# Shaping a minibinder against a GNAT family acetyltransferase

Our target was a GNAT family acetyltransferase from Bacteroidota: MNFKEFPQLTTSRLCLRKLEESDWECVSFLRSDKTVNHFVQRPNADTKEKAIQFIENINLKFKSNQILYWCISLENEQRMIGSICLWNFSEDRKTAEIGYDLDPDFQNNGIMDESMKVVLSFGFSHLGLKKVEAFTHSKNDNSIKLLRRNKFRLKEGRIDKDNLEIIIFEVDRPAMVQG

Our starting point was a 74-residue minibinder: MKIKLKDGREVDAELKMKNGNTIVAEAIGTFIDEDGREMLIAPAEKYYDKDGNLLAEDAFALIDLSDLDDEDLQ

A model of the two together, with the target as the first chain:
């Protein structure tokens, strides 16, 4: 798959769009807020410069086919409220990792479930993925519930030796139909 | 929830294809592909051939809107 054009996704109430430099403030919030990052160890972006560098890096990785990083916004609004991505593609490009975050003010409204359903469908149907993996903290009950609702199963055994509290979920592509 | 197409039409839950097949699905989104085609994302609950035989259940579908029968769009 060649990602020449960013594959914007649209749902009944959401727009999943390309990350832009104007998103830097929300990027800074999502990557630095202690509540959002309670269960995640990742570099923060607590300055405008760091947030812009993150955005530039993501867009470079998009151009090199390494990541699809969707900025989540409500339909007809420009403000970013979260993100969802497919990244860490296998060498044969049949497996990818899914990652996501959401502004706490927008949680418990089904927004991430709606986003995950459309991203998984796109990944299986258009990108030709056969499997999607998710890494989450074993105590992150909300993430686990979201994953199970989307038919992910816990992968037997742990493979993240850098953090033994991280568990791995996976979901396989269901049967495909063509129109 | 109804998915609104770029031209403003809405997608029904039962989609009849130009090849005669029928997809019973809830459309959940759209995207524009590399060639400018509007593609429908509709995880199929049931997929039938033109004779009414069940071909698949709980399948993923990626539907080019040009493959739909125009009478099934609102």
């Amino acid at each position: 798959m060649n990602f020449k054009e960013f594959p914007q996704l649209t749902t009944s109430r959401l727009c999943l769009r390309k990350l832009e430099e104007s998103d830097w403030e929300c990027v800074s919030f999502l990557r630095s807020d202690k509540t959002v990052n309670h269960f995640v160890q990742r570099p923060n972006a607590d300055t405008k410069e760091k947030a812009i560098q993150f955005i530039e890096n993501i867009n470079l990785k998009f151009k090199s086919n390494q990541i699809l990083y969707w900025c989540i916004s409500l339909e007809n609004e420009q403000r970013m409220i979260g993100s969802i991505c497919l990244w860490n593609f296998s060498e044969d490009r049949k497996t990818a990792e899914i990652g996501y975050d959401l502004d706490p003010d927008f949680q418990n409204n089904g927004i991430m479930d709606e986003s995950m359903k459309v991203v998984l469908s796109f990944g299986f149907s258009h990108l030709g993925l056969k499997k999607v993996e998710a890494f989450t903290h074993s105590k992150n009950d909300n993430s686990i519930k979201l994953l199970r609702r989307n038919k992910f199963r816990l992968k037997e055994g742990r493979i993240d030796k850098d953090n033994l509290e991280i568990i791995i979920f996976e979901v396989d592509r269901p049967a495909m139909v063509q129109g | 929830m109804k998915i609104k197409l770029k031209d403003g039409r809405e997608v029904d839950a039962e989609l009849k294809m130009k090849n005669g097949n029928t997809i019973v699905a809830e459309a959940i989104g759209t995207f524009i592909d590399e060639d400018g085609r509007e593609m429908l994302i509709a995880p199929a609950e049931k997929y039938y051939d033109k004779d009414g035989n069940l071909l698949a259940e709980d399948a993923f579908a990626l539907i080019d809107l040009s493959d739909l029968d125009d009478e099934d769009l609102q």

Let's begin with the site. On the target, it comprised a helical stretch from Lys117 to His126, an N-terminal loop around Thr10, and the C-terminal tail from Pro174 to Gly179. The binder set Phe31, Phe60 and Leu62 against the helix. Its Thr30 made a backbone hydrogen bond to the loop, while the backbone of its Phe60 paired with the tail.

All the structures and binding effects here were computed, and none was measured at the bench. Each mutant was built on and compared with the best design up to that point, which I'll call the template.

## 1. Phe31→Ile + Phe60→Tyr + Leu62→Tyr

The model said that Phe31→Ile + Phe60→Tyr + Leu62→Tyr weakened the interface. In the template, binder Phe31 lay against the target's Leu9, Phe122 and His126, binder Phe60 against its Ser121, Phe124 and Pro174, and binder Leu62 against its Ser125 and His126. The mutant could not be placed reliably. Reshaping these hydrophobic side chains plausibly spoiled their fit, but we can't blame any one change. The template stayed.

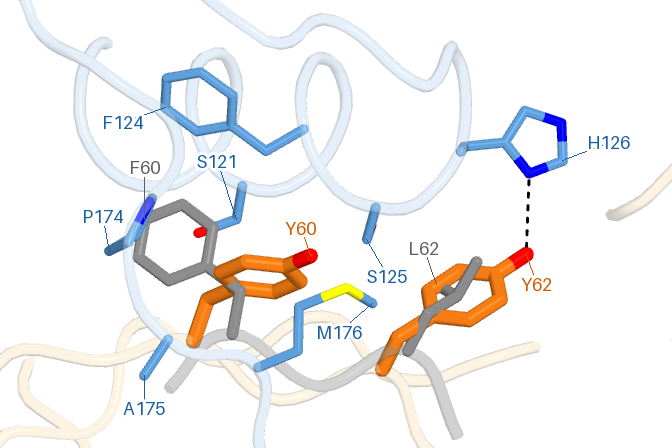
Phe60→Tyr + Leu62→Tyr near target Ser121, Phe124, Ser125, His126 and Pro174, with old side chains gray, new ones orange and target residues blue. The close-ups each come from a single predicted structure, whose polar contacts are dashed; a bond that most other predictions lack is treated as absent in the text.

## 2. Ala13→Asp

Ala13→Asp, in a binder loop, was predicted to favor binding. Neither residue had a lasting contact with the target. Elsewhere, binder Glu26 gained a salt bridge to target Lys117, while also approaching the target's like-charged Asp113. Binder Ile28 left target Lys117 and Val118, and binder Ala59 left target Val177. Any benefit was presumably indirect. Asp13 joined the template.

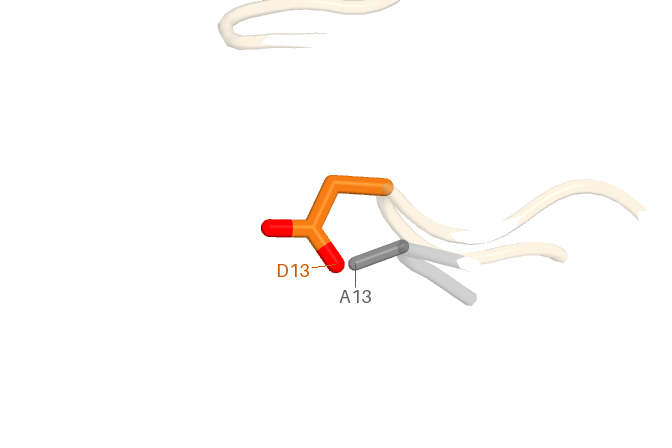
Ala13→Asp, with the old binder laid onto the new pose and no target residue close enough to draw.

## 3. Gly29→Tyr

Carrying Gly29→Tyr, the binder was predicted to attach about as firmly as before. This loop glycine had only grazed the target, whereas tyrosine rested on target Thr11, Lys117, Val118 and Ser121. Binder Ile32 and Glu34 also gained backbone hydrogen bonds to target Gln8 and Lys4, but binder Met1 and Ile3 lost target Ser12. Gains and losses may have cancelled, and the template kept its glycine.

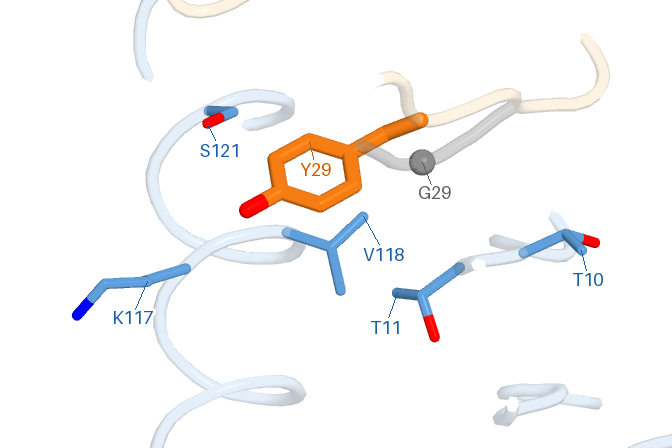
Gly29→Tyr beside target Thr10, Thr11, Lys117, Val118 and Ser121.

## 4. Ile3→Gln + Gly29→Leu + Ala56→Val

With Ile3→Gln + Gly29→Leu + Ala56→Val, the binder was expected to bind far less tightly. Ile3, on its first strand, had leaned on target Thr11 and Ser12, while its Gly29 and Ala56 had scarcely reached the target. No dependable pose emerged. Replacing a hydrophobic strand residue with a polar one may have mattered, but the changes weren't separated, and none was kept.

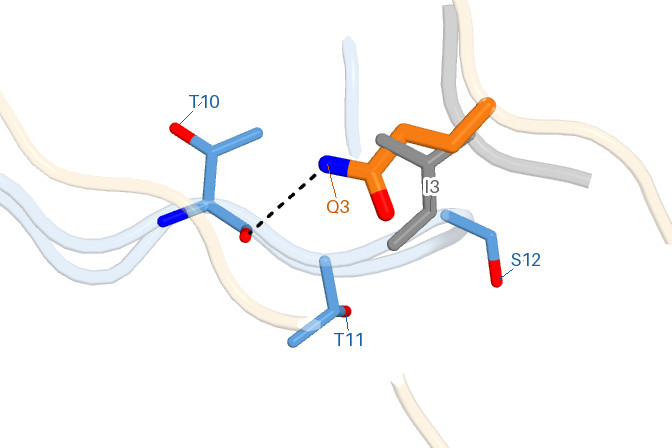
Ile3→Gln beside target Thr10, Thr11 and Ser12.

## 5. Glu34→Tyr

When Glu34→Tyr was tried, modelled binding dropped. The glutamate, in a binder loop, had hydrogen-bonded to target His126. Tyrosine merely brushed that histidine and target Asn2 and Phe3, and binder Ile41 lost target Val118. A carboxylate is a natural partner for histidine, and the ring apparently offered little in exchange. Glu34 remained.

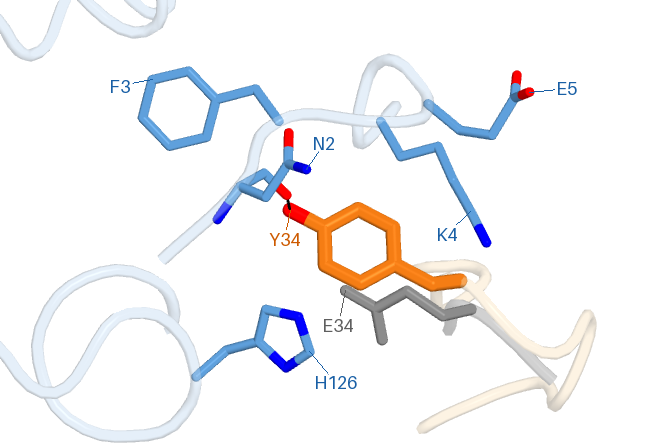
Glu34→Tyr near target Asn2, Phe3 and His126.

## 6. Asp72→Ser

According to the model, Asp72→Ser strengthened the interface. This loop position near the binder's C-terminus held no consistent target contact before or after. Binder Ile28 returned to target Lys117 and Val118, and binder Phe60 settled against target Ser121. Binder Glu26 lost its salt bridge but also moved clear of target Asp113. These shifts don't clearly explain the gain. Ser72 was carried forward.

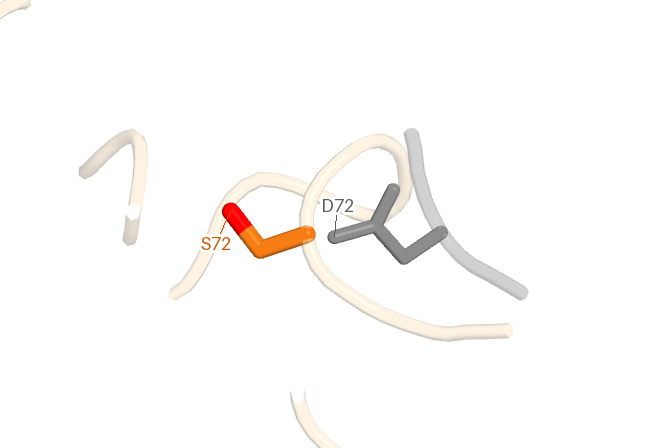
Asp72→Ser, with the old binder laid onto the new pose and no target residue within drawing range.

## 7. Thr30→Gly

Thr30→Gly, within the binding region, disfavored binding in the prediction. The backbone hydrogen bond to target Thr10 survived, and glycine added further hydrogen bonding there. Binder Ile41 gained target Ser121, but binder Met1 and Ile3 slipped off target Ser12. One reading is that glycine loosened a loop that the branched threonine had steadied. The template kept Thr30.

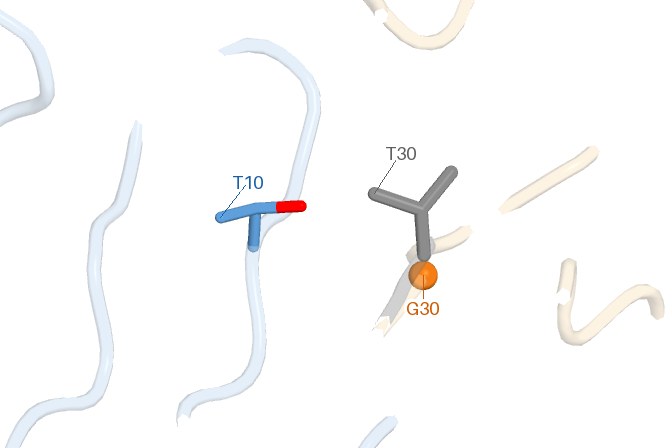
Thr30→Gly beside target Thr10.

## 8. Ile41→Phe

Carrying Ile41→Phe, the binder was predicted to attach much more firmly. In the template, this isoleucine on strand 6 rested only on target Phe122. Phenylalanine kept that contact and reached target Leu9, Val118 and Ser121 too. The broad ring probably covered this largely hydrophobic patch, between helix and loop, more completely. This mutant became the template.

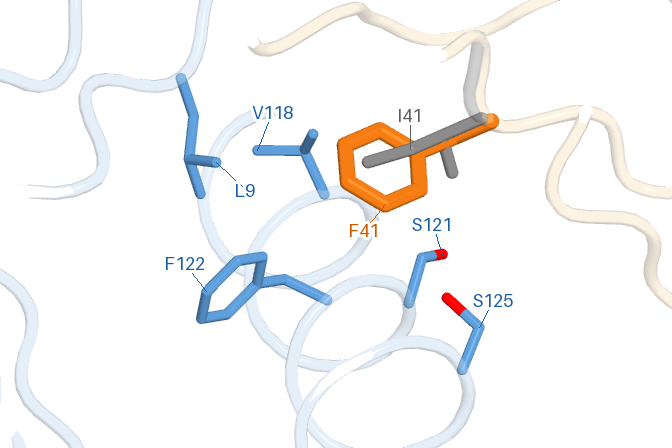
Ile41→Phe among target Leu9, Val118, Ser121 and Phe122.

## 9. Pro43→Gln

With Pro43→Gln, the binder was expected to bind about as tightly. Neither proline nor glutamine engaged the target consistently from this spot on strand 6, and binder Phe41 lost touch with target Leu9. In this setting, the new amide seemed to find no partner on the target. The template was unchanged.

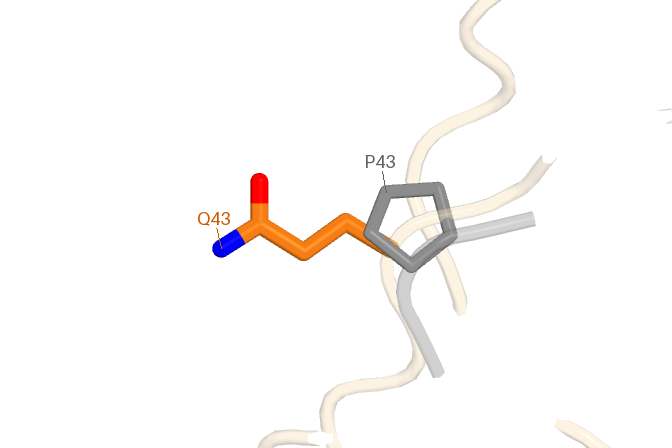
Pro43→Gln, with no target residue near enough to show.

## 10. Phe41→Pro

Phe41→Pro was tried, and computed binding fell sharply. The ring that had covered target Leu9, Val118, Ser121 and Phe122 was gone, and the model found no convincing placement. Proline is smaller and lacks the backbone NH used in strand pairing, so both packing and strand shape may have suffered in this sequence context. The change wasn't kept.

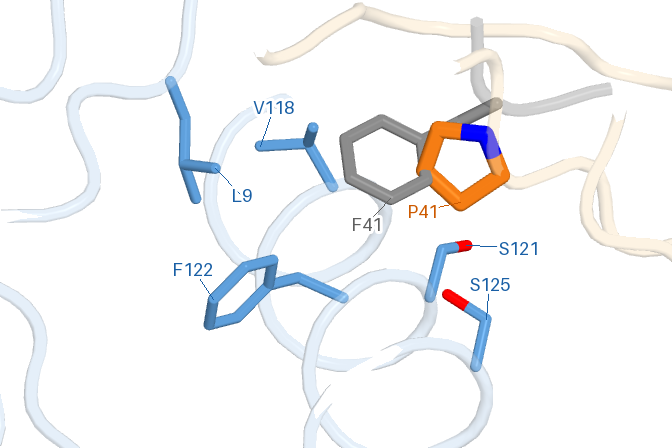
Phe41→Pro among target Leu9, Val118, Ser121 and Phe122.

## 11. Met17→Leu + Phe41→Pro + Pro43→Gln

The model said that Met17→Leu + Phe41→Pro + Pro43→Gln strengthened the interface. Binder Leu17, on strand 3, met target Gly179 as methionine had, and binder Pro41 retained only target Ser121. But binder Gln43 now lay against target Lys117 and hydrogen-bonded to its backbone. The binder's Glu26 formed a salt bridge with that lysine, and its Ala27 made contact there as Ile28 withdrew.

Remember that Pro41 alone had been very damaging and Gln43 alone about neutral. Perhaps moving the proline along strand 6 allowed a shape that having prolines at both positions did not, though Leu17 may also have contributed. All three changes entered the template.

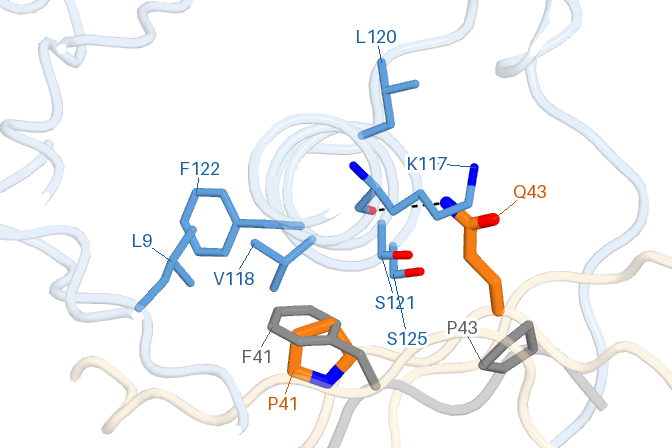
Phe41→Pro + Pro43→Gln near target Leu9, Lys117, Val118, Ser121 and Phe122.

## 12. Thr30→Ala + Phe60→Ile + Ala61→Ile

Within the binding region, Thr30→Ala + Phe60→Ile + Ala61→Ile was predicted to disfavor binding strongly. Binder Phe60 had nestled among target Leu120, Ser121, Phe124, Pro174 and Met176, and isoleucine reached only Pro174. The backbone hydrogen bonds at binder positions 30 and 60 persisted, and binder Ile61 gained packing along the target's tail, but the salt bridge to target Lys117 disappeared. The missing ring is a reasonable suspect, although it was never tested alone. The template stood.

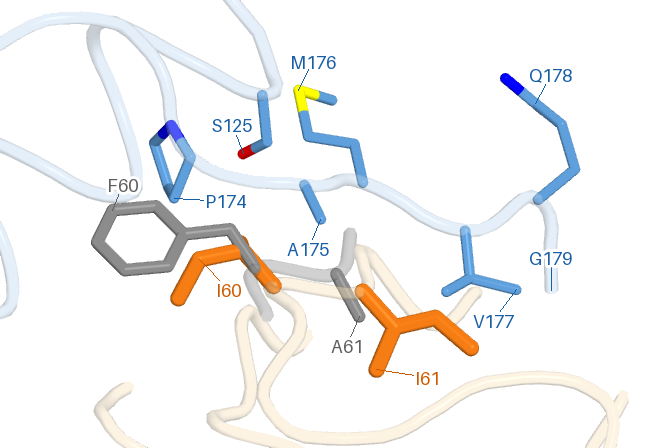
Phe60→Ile + Ala61→Ile beside target Ser125 and Pro174 through Gly179.

## 13. Met1→Arg + Thr30→Lys + Phe31→Tyr

Carrying Met1→Arg + Thr30→Lys + Phe31→Tyr, the binder was predicted to attach far less firmly. Its Met1 had skimmed target Ser12, its Thr30 had paired with target Thr10, and its Phe31 had sat against target Leu9, Phe122 and His126. The mutant gave no trustworthy pose. A hydroxyl in that largely nonpolar spot could have been costly, as could the added positive charges. None of these changes went forward.

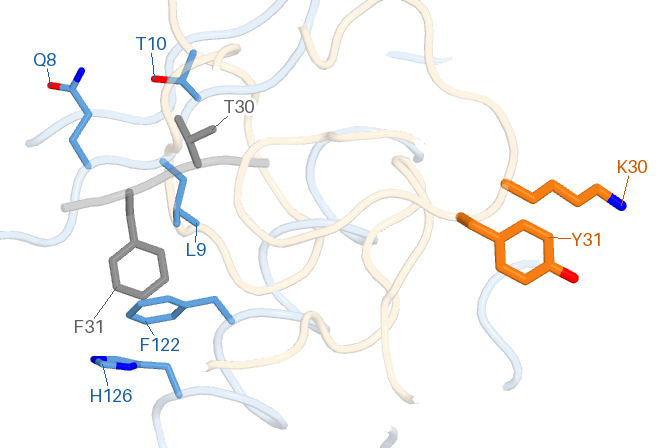
Thr30→Lys + Phe31→Tyr, with the mutant laid onto the earlier design's pose, near target Leu9, Thr10, Phe122 and His126.

## 14. Gly29→Glu

With Gly29→Glu, the binder was expected to bind much less tightly. Glycine had lightly touched target Thr10 and Val118. The mutant adopted a different pose, with glutamate just reaching target Gly179. Since tyrosine was tolerated here on an earlier template, charge beside the target's nonpolar Val118 seems a likelier problem than size alone. Gly29 stayed.

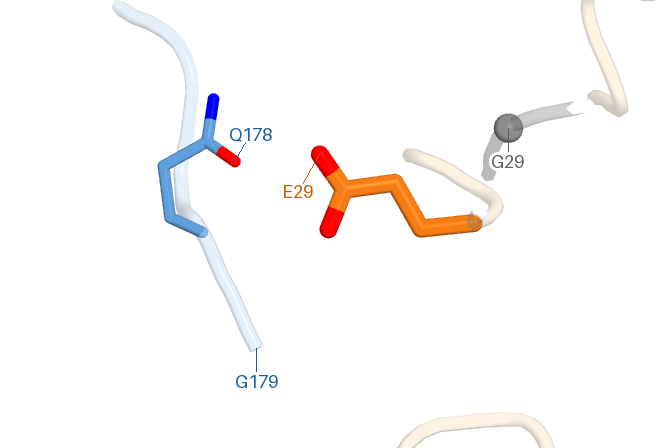
Gly29→Glu near target Gln178 and Gly179, with the old binder laid onto the new pose.

## 15. Leu62→Ile

When Leu62→Ile was tried, binding dropped steeply in the model. From strand 7, both isomers lay against target Ser125 and His126, although binder Ile63 lost target Gly179. Branching closer to the backbone may have fitted less well, but the contacts hardly account for so large an effect. Leu62 was retained.

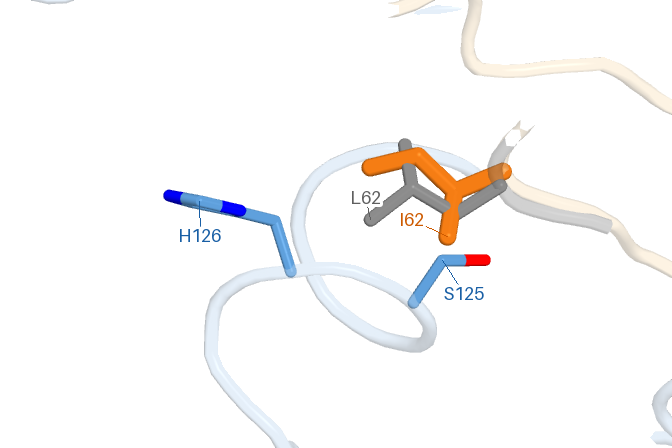
Leu62→Ile beside target Ser125 and His126.

## 16. Gly29→Ser + Asp33→Asn + Ile63→His

By the model's account, Gly29→Ser + Asp33→Asn + Ile63→His greatly weakened the interface. Binder Ser29 rested on target Val118. Like their predecessors, binder Asn33 grazed target His126 and binder His63 met target Gly179. Binder Met1 gained target Ser12, while binder Leu17 and Ala59 lost target Gly179 and Val177, respectively. A looser hold on the tail may have contributed, but we can't assign it to one change. The template was kept.

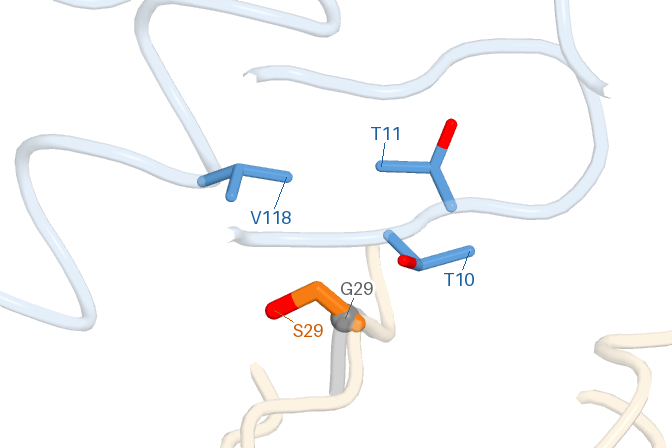
Gly29→Ser beside target Thr10, Thr11 and Val118.

## 17. Asp67→Asn

Asp67→Asn, in a loop at the edge of the binding region, strongly disfavored predicted binding. Aspartate had hardly reached target Gly179, whereas asparagine lay against it and hydrogen-bonded to its backbone, and binder Leu62 gained a backbone bond there too. Meanwhile, binder Glu26 and Ala27 left target Lys117, breaking the salt bridge, as binder Ile28 returned to the helix. Bonds to a probably mobile chain end may have been poor compensation. Asp67 stayed.

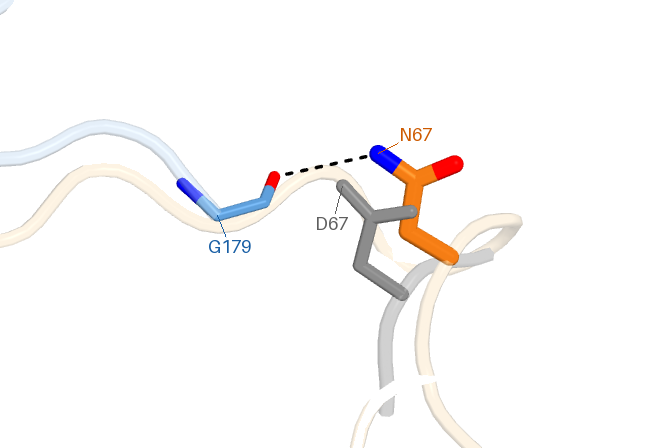
Asp67→Asn beside target Gly179.

## The best design and what the target wants

The best design was mutant 11, which carried Ala13→Asp + Met17→Leu + Ile41→Pro + Pro43→Gln + Asp72→Ser relative to the start. It was predicted to bind far better than the starting design, and its interface was modelled with confidence.

Its sequence was: MKIKLKDGREVDDELKLKNGNTIVAEAIGTFIDEDGREMLPAQAEKYYDKDGNLLAEDAFALIDLSDLDDESLQ

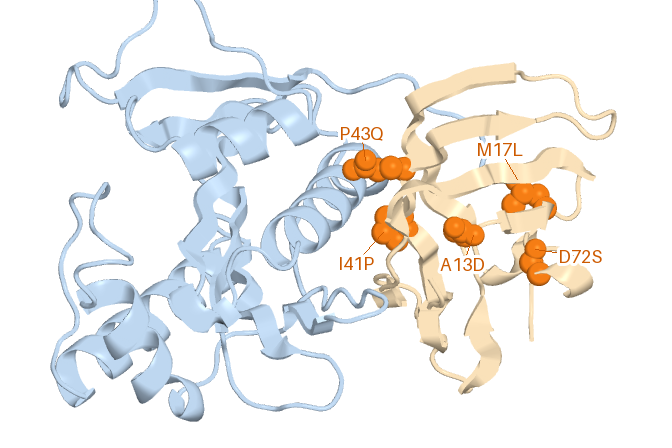
The whole final complex, with the target pale blue, the binder pale orange and side chains that differ from the start as orange spheres.

So what should we take away? The predictions favored a hydrophobic center, with binder Phe31 against target Leu9 and Phe122, binder Phe60 between the target's helix and tail, and leucine at binder position 62. Around it, they favored Thr30 pairing with the target's loop, Glu34 hydrogen-bonding to target His126, and the Phe60 backbone pairing with the tail.

On binder strand 6, the predictions supported either an aromatic ring at position 41 or, better, Pro41 together with Gln43 and Leu17, an arrangement in which Gln43 and Glu26 engaged target Lys117. They also preferred binder Asp13 and Ser72, for unclear reasons.

In the binder, they argued against Pro41 on its own, glutamate at 29, glycine at 30, tyrosine at 34, isoleucine at 62 and asparagine at 67. Every mutant that replaced Phe31 or Phe60 also fared worse, though always alongside other changes. Extra contacts at the tip of the target's tail brought no predicted gain when contacts on its helix were lost with them.